Tuning a nanobody against a TnsA endonuclease domain protein

Our target was a TnsA endonuclease N-terminal domain-containing protein from Eubacteriales. The site spanned several strands and their neighbouring loops and helices, mixing charged, polar and hydrophobic side chains.

Here is the target: MRKQIQKERCTKIKLEKCPRVCCLYDKVQLAVARMLNADPSIVQIECNIPLSLDEIPNDDLNLPSETYTTDFVIHFTDGKTAVREAVFRSHLSRPSVAERLELSRRYWQQQGIDDWGIIIDKERVP

And here is the starting binder, a nanobody: QVQLQESGGGLVQAGGSLRLSCAASGNLARIYAVGWYRQAPGKEREFVAAISNDGIAHYADSVKGRFTISRDNAKNTVYLQMNSLKPEDTAVYYCASGSQKYWGQGTQVTVSS

A model of the two together, with the target as the first chain:
């Protein structure tokens, strides 16, 4: 989950399974993108998907008025679709991160996607 | 809750074309991904094609270049244009949401040689 800010720097990469160039804003996003691209069960990855917030109940979330994006929408070889948000493990304790993740989960539930999850950096175990 | 209904199947000669439709009873724009699947007698159901809400599509290798999936959210319908049909395309074709929670009843496509 990423708050979209004008003129942010990202690493731009073209991955075989991504129909568009991916903008990757940190090391965990880059690592997750490469892991997903290498997974033989995955046929297509869409990155940096903007969320349309007008139709999501969010009255109980403390979110600045900004544009938000989902890191990865994943299409598997069997036709199933999933969402994965790449998050540093150390950021999980931040209330703003939790609220952005809950926004993402609600959005994708309304879009008919129940397989929603986070992927954290692999160098640390909880 | 969304209900899906396929139509447009039938009998066609090899090399011919058919267009399948998948009508949604609910708001299709609220379903990010919709796809087509097929099941031939005695075989497991397999993925054919899917399209996301922004129009990006992907296909099984066996149908690339011959089939085109499209989506019209205003008409609550997803289409599968099938060209250059082969006898091995014979199957019951289903549309389903990307979660595969919602499935249509299927439409038979039979390709004769």
């Amino acid at each position: 989950m990423r708050k979209q800010i004008q003129k942010e720097r990202c690493t731009k990469i073209k991955l075989e399974k991504c129909p568009r160039v991916c903008c990757l804003y940190d090391k965990v996003q880059l690592a997750v993108a490469r892991m997903l691209n290498a997974d033989p069960s995955i046929v297509q990855i869409e990155c940096n998907i903007p969320l349309s917030l007008d139709e999501i109940p969010n009255d109980d979330l403390n979110l600045p008025s900004e544009t938000y994006t989902t890191d990865f929408v994943i299409h598997f070889t069997d036709g199933k679709t999933a969402v994965r948000e790449a998050v540093f493990r150390s950021h999980l304790s931040r209330p703003s991160v939790a609220e952005r993740l809950e926004l993402s989960r609600r959005y994708w539930q309304q879009q008919g996607i129940d397989d929603w999850g986070i992927i954290i950096d692999k160098e640390r175990v909880p | 809750q969304v209900q899906l209904q396929e139509s447009g199947g039938g009998l066609v000669q090899a090399g011919g074309s058919l267009r399948l439709s998948c009508a949604a009873s609910g708001n299709l724009a609220r379903i990010y991904a919709v796809g087509w699947y097929r099941q031939a007698p005695g075989k497991e159901r397999e993925f054919v094609a899917a399209i996301s809400n922004d129009g990006i599509a992907h296909y099984a290798d066996s149908v690339k270049g011959r089939f085109t999936i499209s989506r019209d959210n205003a008409k609550n319908t997803v289409y599968l244009q099938m060209n250059s049909l082969k006898p091995e395309d014979t199957a019951v074709y289903y549309c389903a949401s990307g979660s595969q929670k919602y499935w249509g009843q299927g439409t038979q496509v039979t390709v004769s040689s």

Residues are numbered sequentially along each chain, not by an antibody scheme. All structures and binding outcomes were computed rather than measured. Each mutant was built on the running best, initially the starting nanobody.

1. We begin with R30S + H58N. Binder Arg30, in CDR1, grazed target Gln110 to Gly112, while His58, in CDR2, rested on target Val43, Gln44 and His75. Carrying both substitutions, the modelled complex appeared far less stable than the start. No reliable pose emerged, so we cannot assign blame.

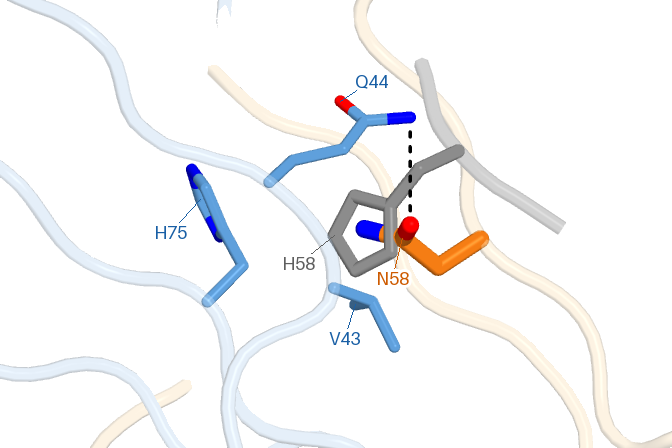
H58N beside target Val43, Gln44 and His75, with the old side chain gray, the new one orange and target residues blue. Dashes in these pictures mark polar contacts in a single prediction; the text goes by what most predictions agree on, which may be fewer bonds.

2. Q100Y + K101N changed CDR3. Gln100 touched target Lys80 and hydrogen-bonded to the Asp78 backbone, while binder Lys101 formed a salt bridge with target Asp114. This binder was expected to bind less avidly than the running best. Tyr100 kept the old contacts, but Asn101 lost the salt bridge, the likelier cost.

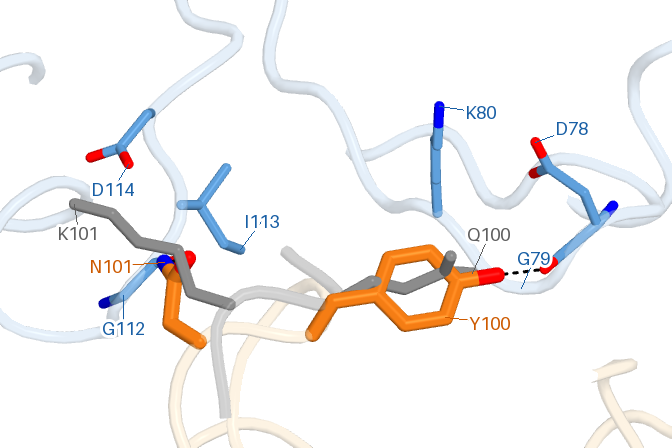
Q100Y + K101N near target Asp78, Lys80 and Asp114.

3. Y32N replaced a CDR1 tyrosine that hydrogen-bonded to target Glu46 and Gln111 and lay against Val73, Trp108 and Ile113. It made predicted binding weaker. Asparagine retained only target Trp108, probably being too short and polar to cover this patch.

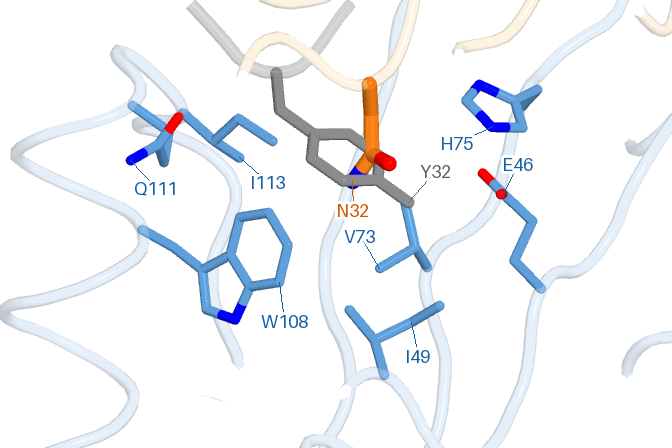
Y32N among target Glu46, Val73, Trp108 and Ile113.

4. Now take D54T + K101V. Asp54, in CDR2, paired with target Arg20 but sat near the like-charged Glu46; binder Lys101 paired with target Asp114. Computed affinity turned out higher, and both substitutions were carried forward. Thr54 hydrogen-bonded to target Glu46 and, through its backbone, to Arg20, while binder Val101 made no lasting contact. Trading repulsion for a hydrogen bond plausibly outweighed the lost salt bridges.

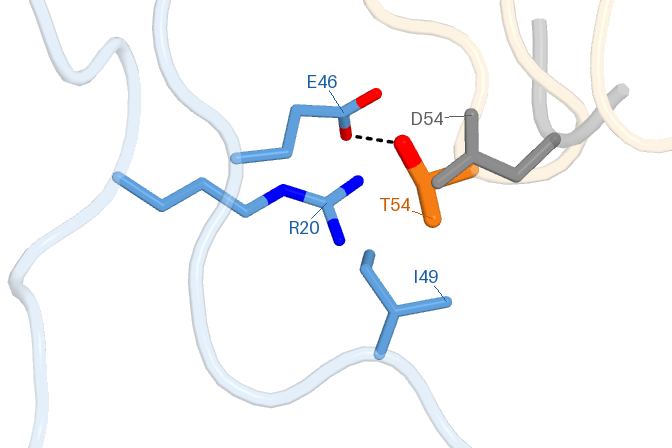
D54T beside target Arg20, Glu46 and Ile49.

5. H58T altered the histidine lying against target Gln44 and His75. In the model, this binder bound far more weakly than the running best. Threonine only brushed those residues, and binder Thr54 lost its bond to target Arg20. A short, branched side chain apparently could not replace the ring.

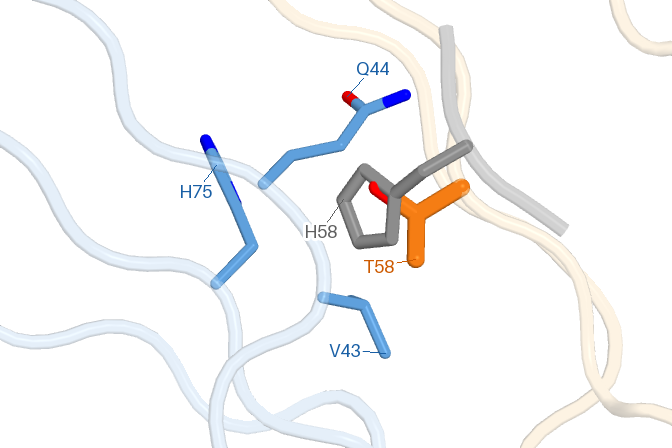
H58T beside target Val43, Gln44 and His75.

6. S52G removed a CDR2 hydroxyl that hydrogen-bonded to target Glu46. Compared with the running best, it was predicted to reduce affinity sharply. Glycine held no contact, and the binder's Phe47 slipped off target Asp78. The missing bond and a looser loop may both have mattered.

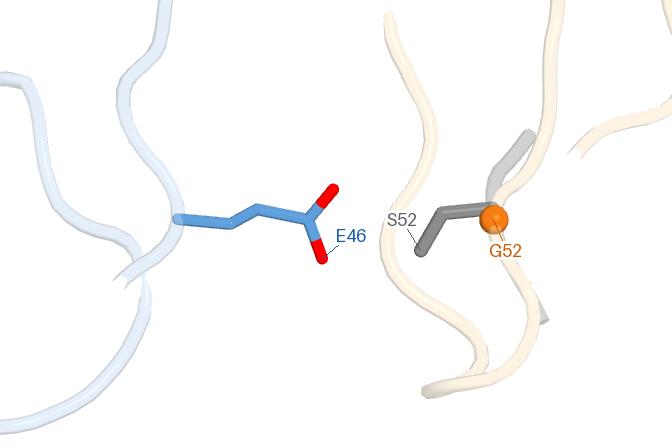
S52G beside target Glu46.

7. Y32N + H58S changed both the tyrosine spanning target Glu46 to Trp108 and the histidine on target Gln44 and His75. The modelled complex appeared much less stable. It had no dependable pose, though the loss echoed earlier replacements of either ring.

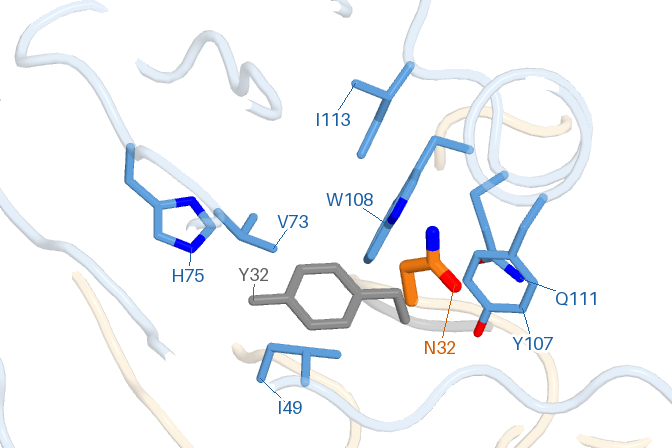
Y32N, laid onto the earlier design's pose, near target Ile49, Val73 and Trp108.

8. S99E put a charge at a CDR3 position whose backbone bonded to that of target Gly112. This binder was expected to bind far less avidly. It could not be placed with confidence, so crowding or repulsion by glutamate remained a guess.

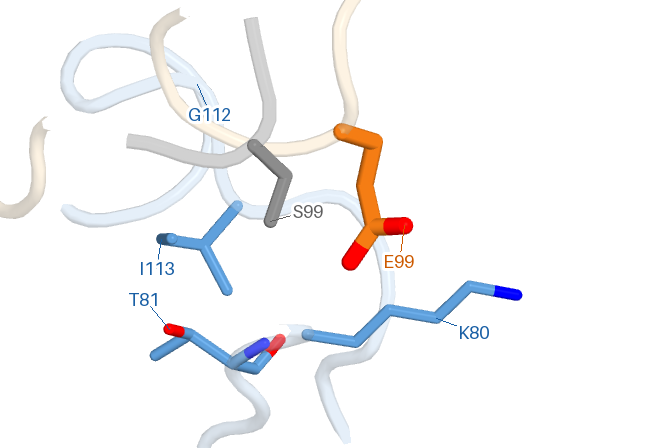
S99E near target Lys80, Thr81 and Gly112.

9. I56Y replaced a CDR2 isoleucine resting on target Pro19, Arg20 and Glu46. It made predicted binding stronger and joined the running best. Tyrosine lay against target Pro19 and Arg20. Perhaps it covered that loop better, but it gained no new partner, so the contacts did not explain the improvement.

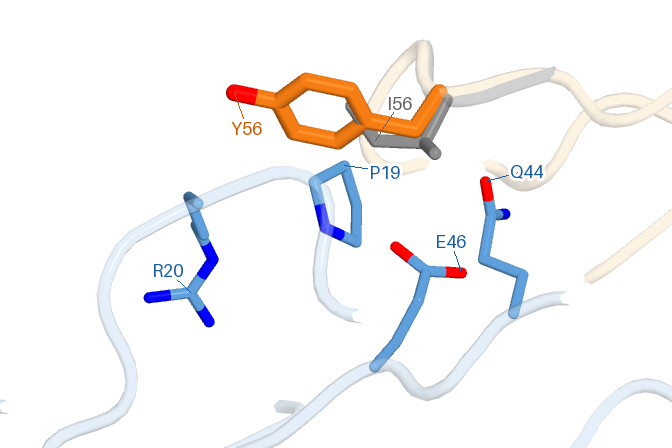
I56Y beside target Pro19, Arg20 and Glu46.

10. Consider Y32F + T54D. Both old residues hydrogen-bonded to target Glu46, and binder Tyr32 now also bonded to target His75. Computed affinity turned out far lower, with no trustworthy pose. Removing those hydroxyls while returning a negative charge probably suited the glutamate poorly.

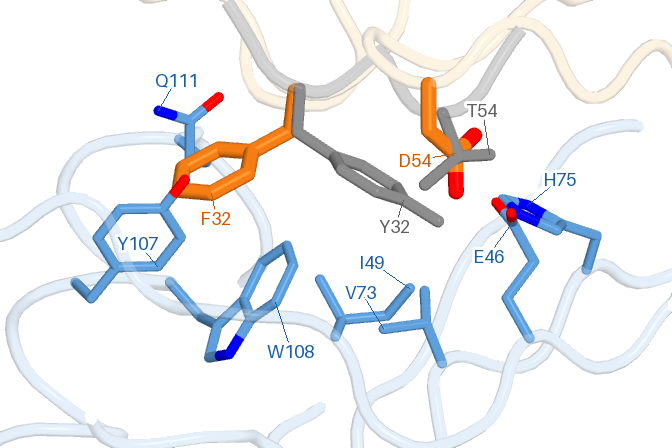
Y32F + T54D, laid onto the earlier design's pose, near target Glu46, His75 and Trp108.

11. S52T added a methyl group to the serine bonded to target Glu46. In the model, this binder bound much more weakly. Threonine kept a hydroxyl yet lost the bond. Taken with the glycine result, this suggested that the position needed a precisely placed hydroxyl without extra bulk.

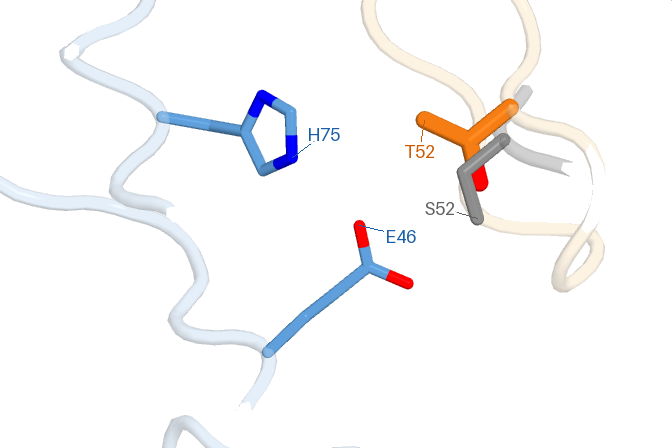
S52T beside target Glu46 and His75.

12. In T54K + S99H, the old threonine bonded to target Glu46, and the serine's backbone to target Gln111. The pair was predicted to reduce affinity greatly. Lys54 merely skimmed target Glu46, His99 settled against target Gly112, and binder Tyr32 lost target His75. An opposite charge seemingly did not replace a well-placed hydrogen bond, although the histidine may have shared the blame.

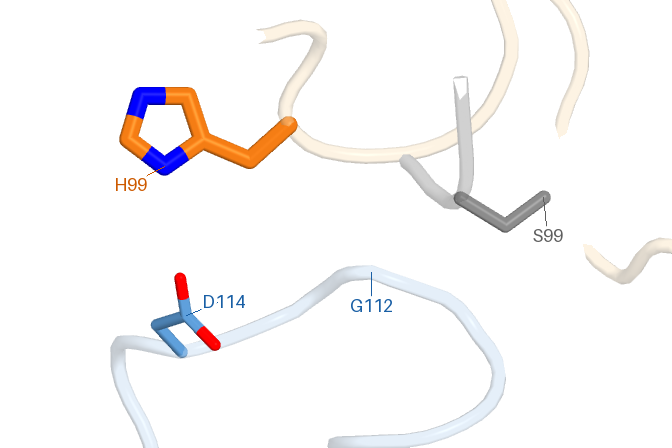
S99H near target Gly112 and Asp114, with the old binder laid onto the new pose.

13. Y32R replaced the tyrosine bonded to target Glu46 and His75 and nestled against Ile49, Val73 and Trp108. The modelled complex appeared far less stable. No convincing pose was found; presumably a flexible, charged side chain fitted this largely hydrophobic patch badly.

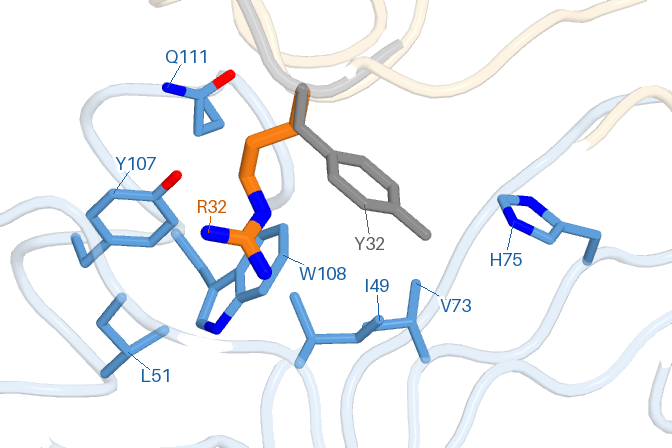
Y32R, laid onto the earlier design's pose, near target Ile49, Val73 and Trp108.

14. V101K put lysine back where valine had no lasting target contact. This binder was expected to bind more avidly and became the running best. Lys101 regained its salt bridge to target Asp114 and touched Gly112, while binder Ser99 engaged target Thr81. That suggested the gain in mutant 4 had come from D54T.

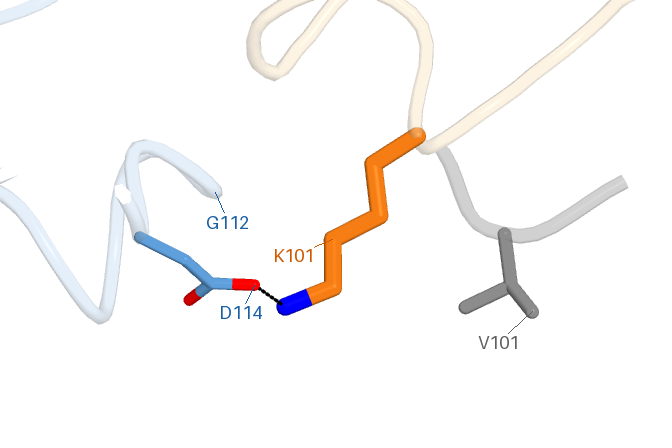
V101K near target Gly112 and Asp114, with the old binder laid onto the new pose.

15. Next came A57Q + S99Y. Ala57, in CDR2, grazed target Gln44, and binder Ser99 hydrogen-bonded to the backbone of target Thr81. Together they made predicted binding far weaker, leaving no credible pose. Every larger residue tried at binder position 99 had accompanied a large loss, hinting at limited room.

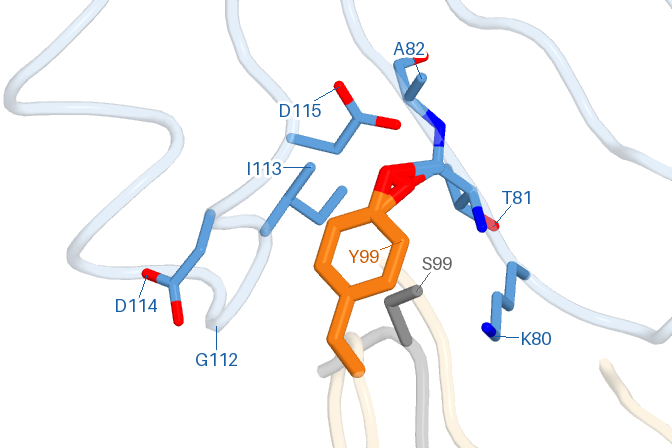
S99Y near target Lys80, Thr81 and Asp114.

16. Y32F + Y56I changed the tyrosine bonded to target Glu46 and His75 and the one covering target Pro19 and Arg20. Computed affinity turned out lower. Phe32 kept much of the packing but lost those bonds, and binder Ile56 still touched the loop. Both may have contributed, since the second substitution undid an earlier gain.

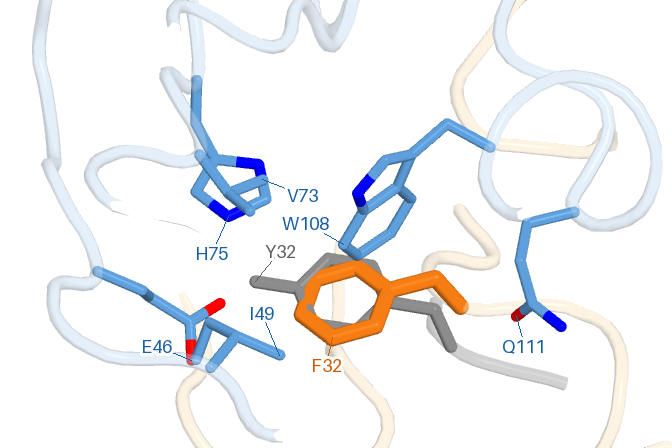
Y32F among target Glu46, Val73, His75 and Trp108.

17. In R30Y + G98T, the arginine formed a salt bridge with target Glu55, while the CDR3 glycine lightly brushed target Gln111 to Ile113. In the model, this binder bound more weakly. Tyr30 met target Gln110, and Thr98 bonded to target Thr81. These contacts apparently did not repay losing the salt bridge and binder Tyr32's hold on target His75.

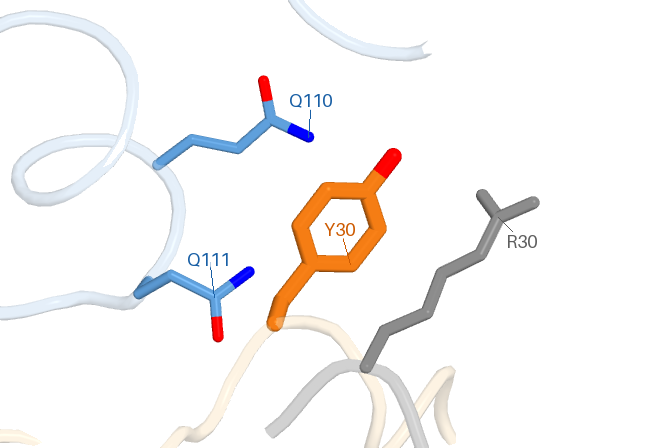
R30Y near target Gln110 and Gln111, with the old binder laid onto the new pose.

18. Y56M replaced the ring on target Pro19 and Arg20. It was predicted to roughly preserve affinity, and the running best kept its tyrosine. Methionine touched the same residues plus target Glu46, suggesting that reach mattered more than aromaticity.

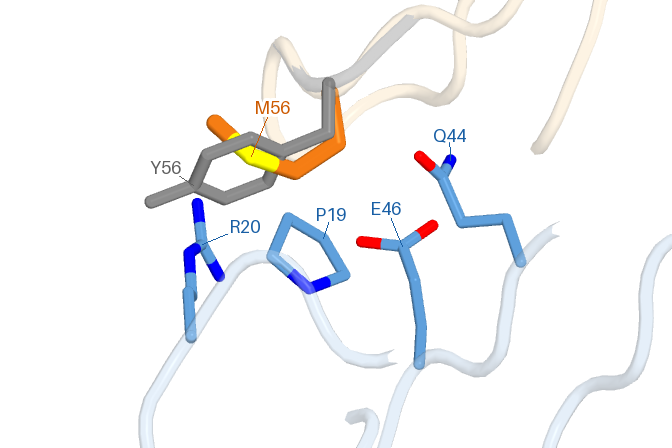
Y56M beside target Pro19, Arg20 and Glu46.

The overall best was mutant 14, which differed from the start by just D54T + I56Y. It was predicted to bind far better than the start, with a confidently modelled interface.

Here is its sequence: QVQLQESGGGLVQAGGSLRLSCAASGNLARIYAVGWYRQAPGKEREFVAAISNTGYAHYADSVKGRFTISRDNAKNTVYLQMNSLKPEDTAVYYCASGSQKYWGQGTQVTVSS

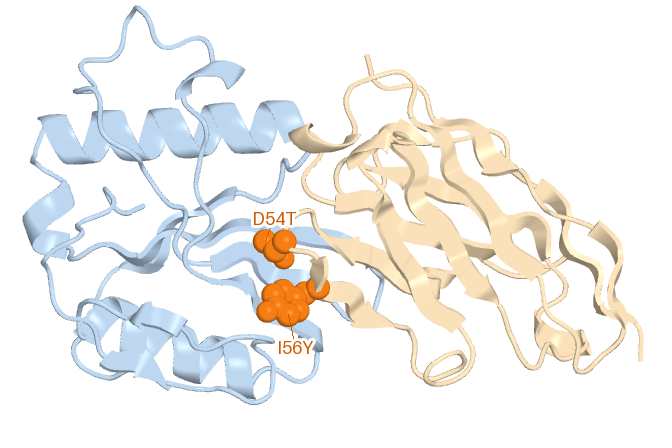
The final complex, with the target pale blue, the binder pale orange and the D54T + I56Y side chains as orange spheres.

So what did this target want? The predictions favored neutral hydroxyls around target Glu46, supplied by binder Tyr32, Ser52 and Thr54, with the tyrosine's ring also covering target Ile49, Val73 and Trp108. They favored tyrosine or methionine at binder position 56 over target Pro19 and Arg20, histidine at 58 against target Gln44 and His75, and a small serine at 99 beside target Thr81. Binder Lys101 supplied a positive charge for target Asp114, as did binder Arg30 for target Glu55, though the arginine was never changed alone. Framework Tyr37 and Phe47 met the target loop around Gly79 but went untested.

On the binder, the predictions argued against replacing Tyr32, shrinking His58, trimming or branching Ser52, enlarging Ser99 and, on the evidence of paired substitutions only, putting either charge at position 54.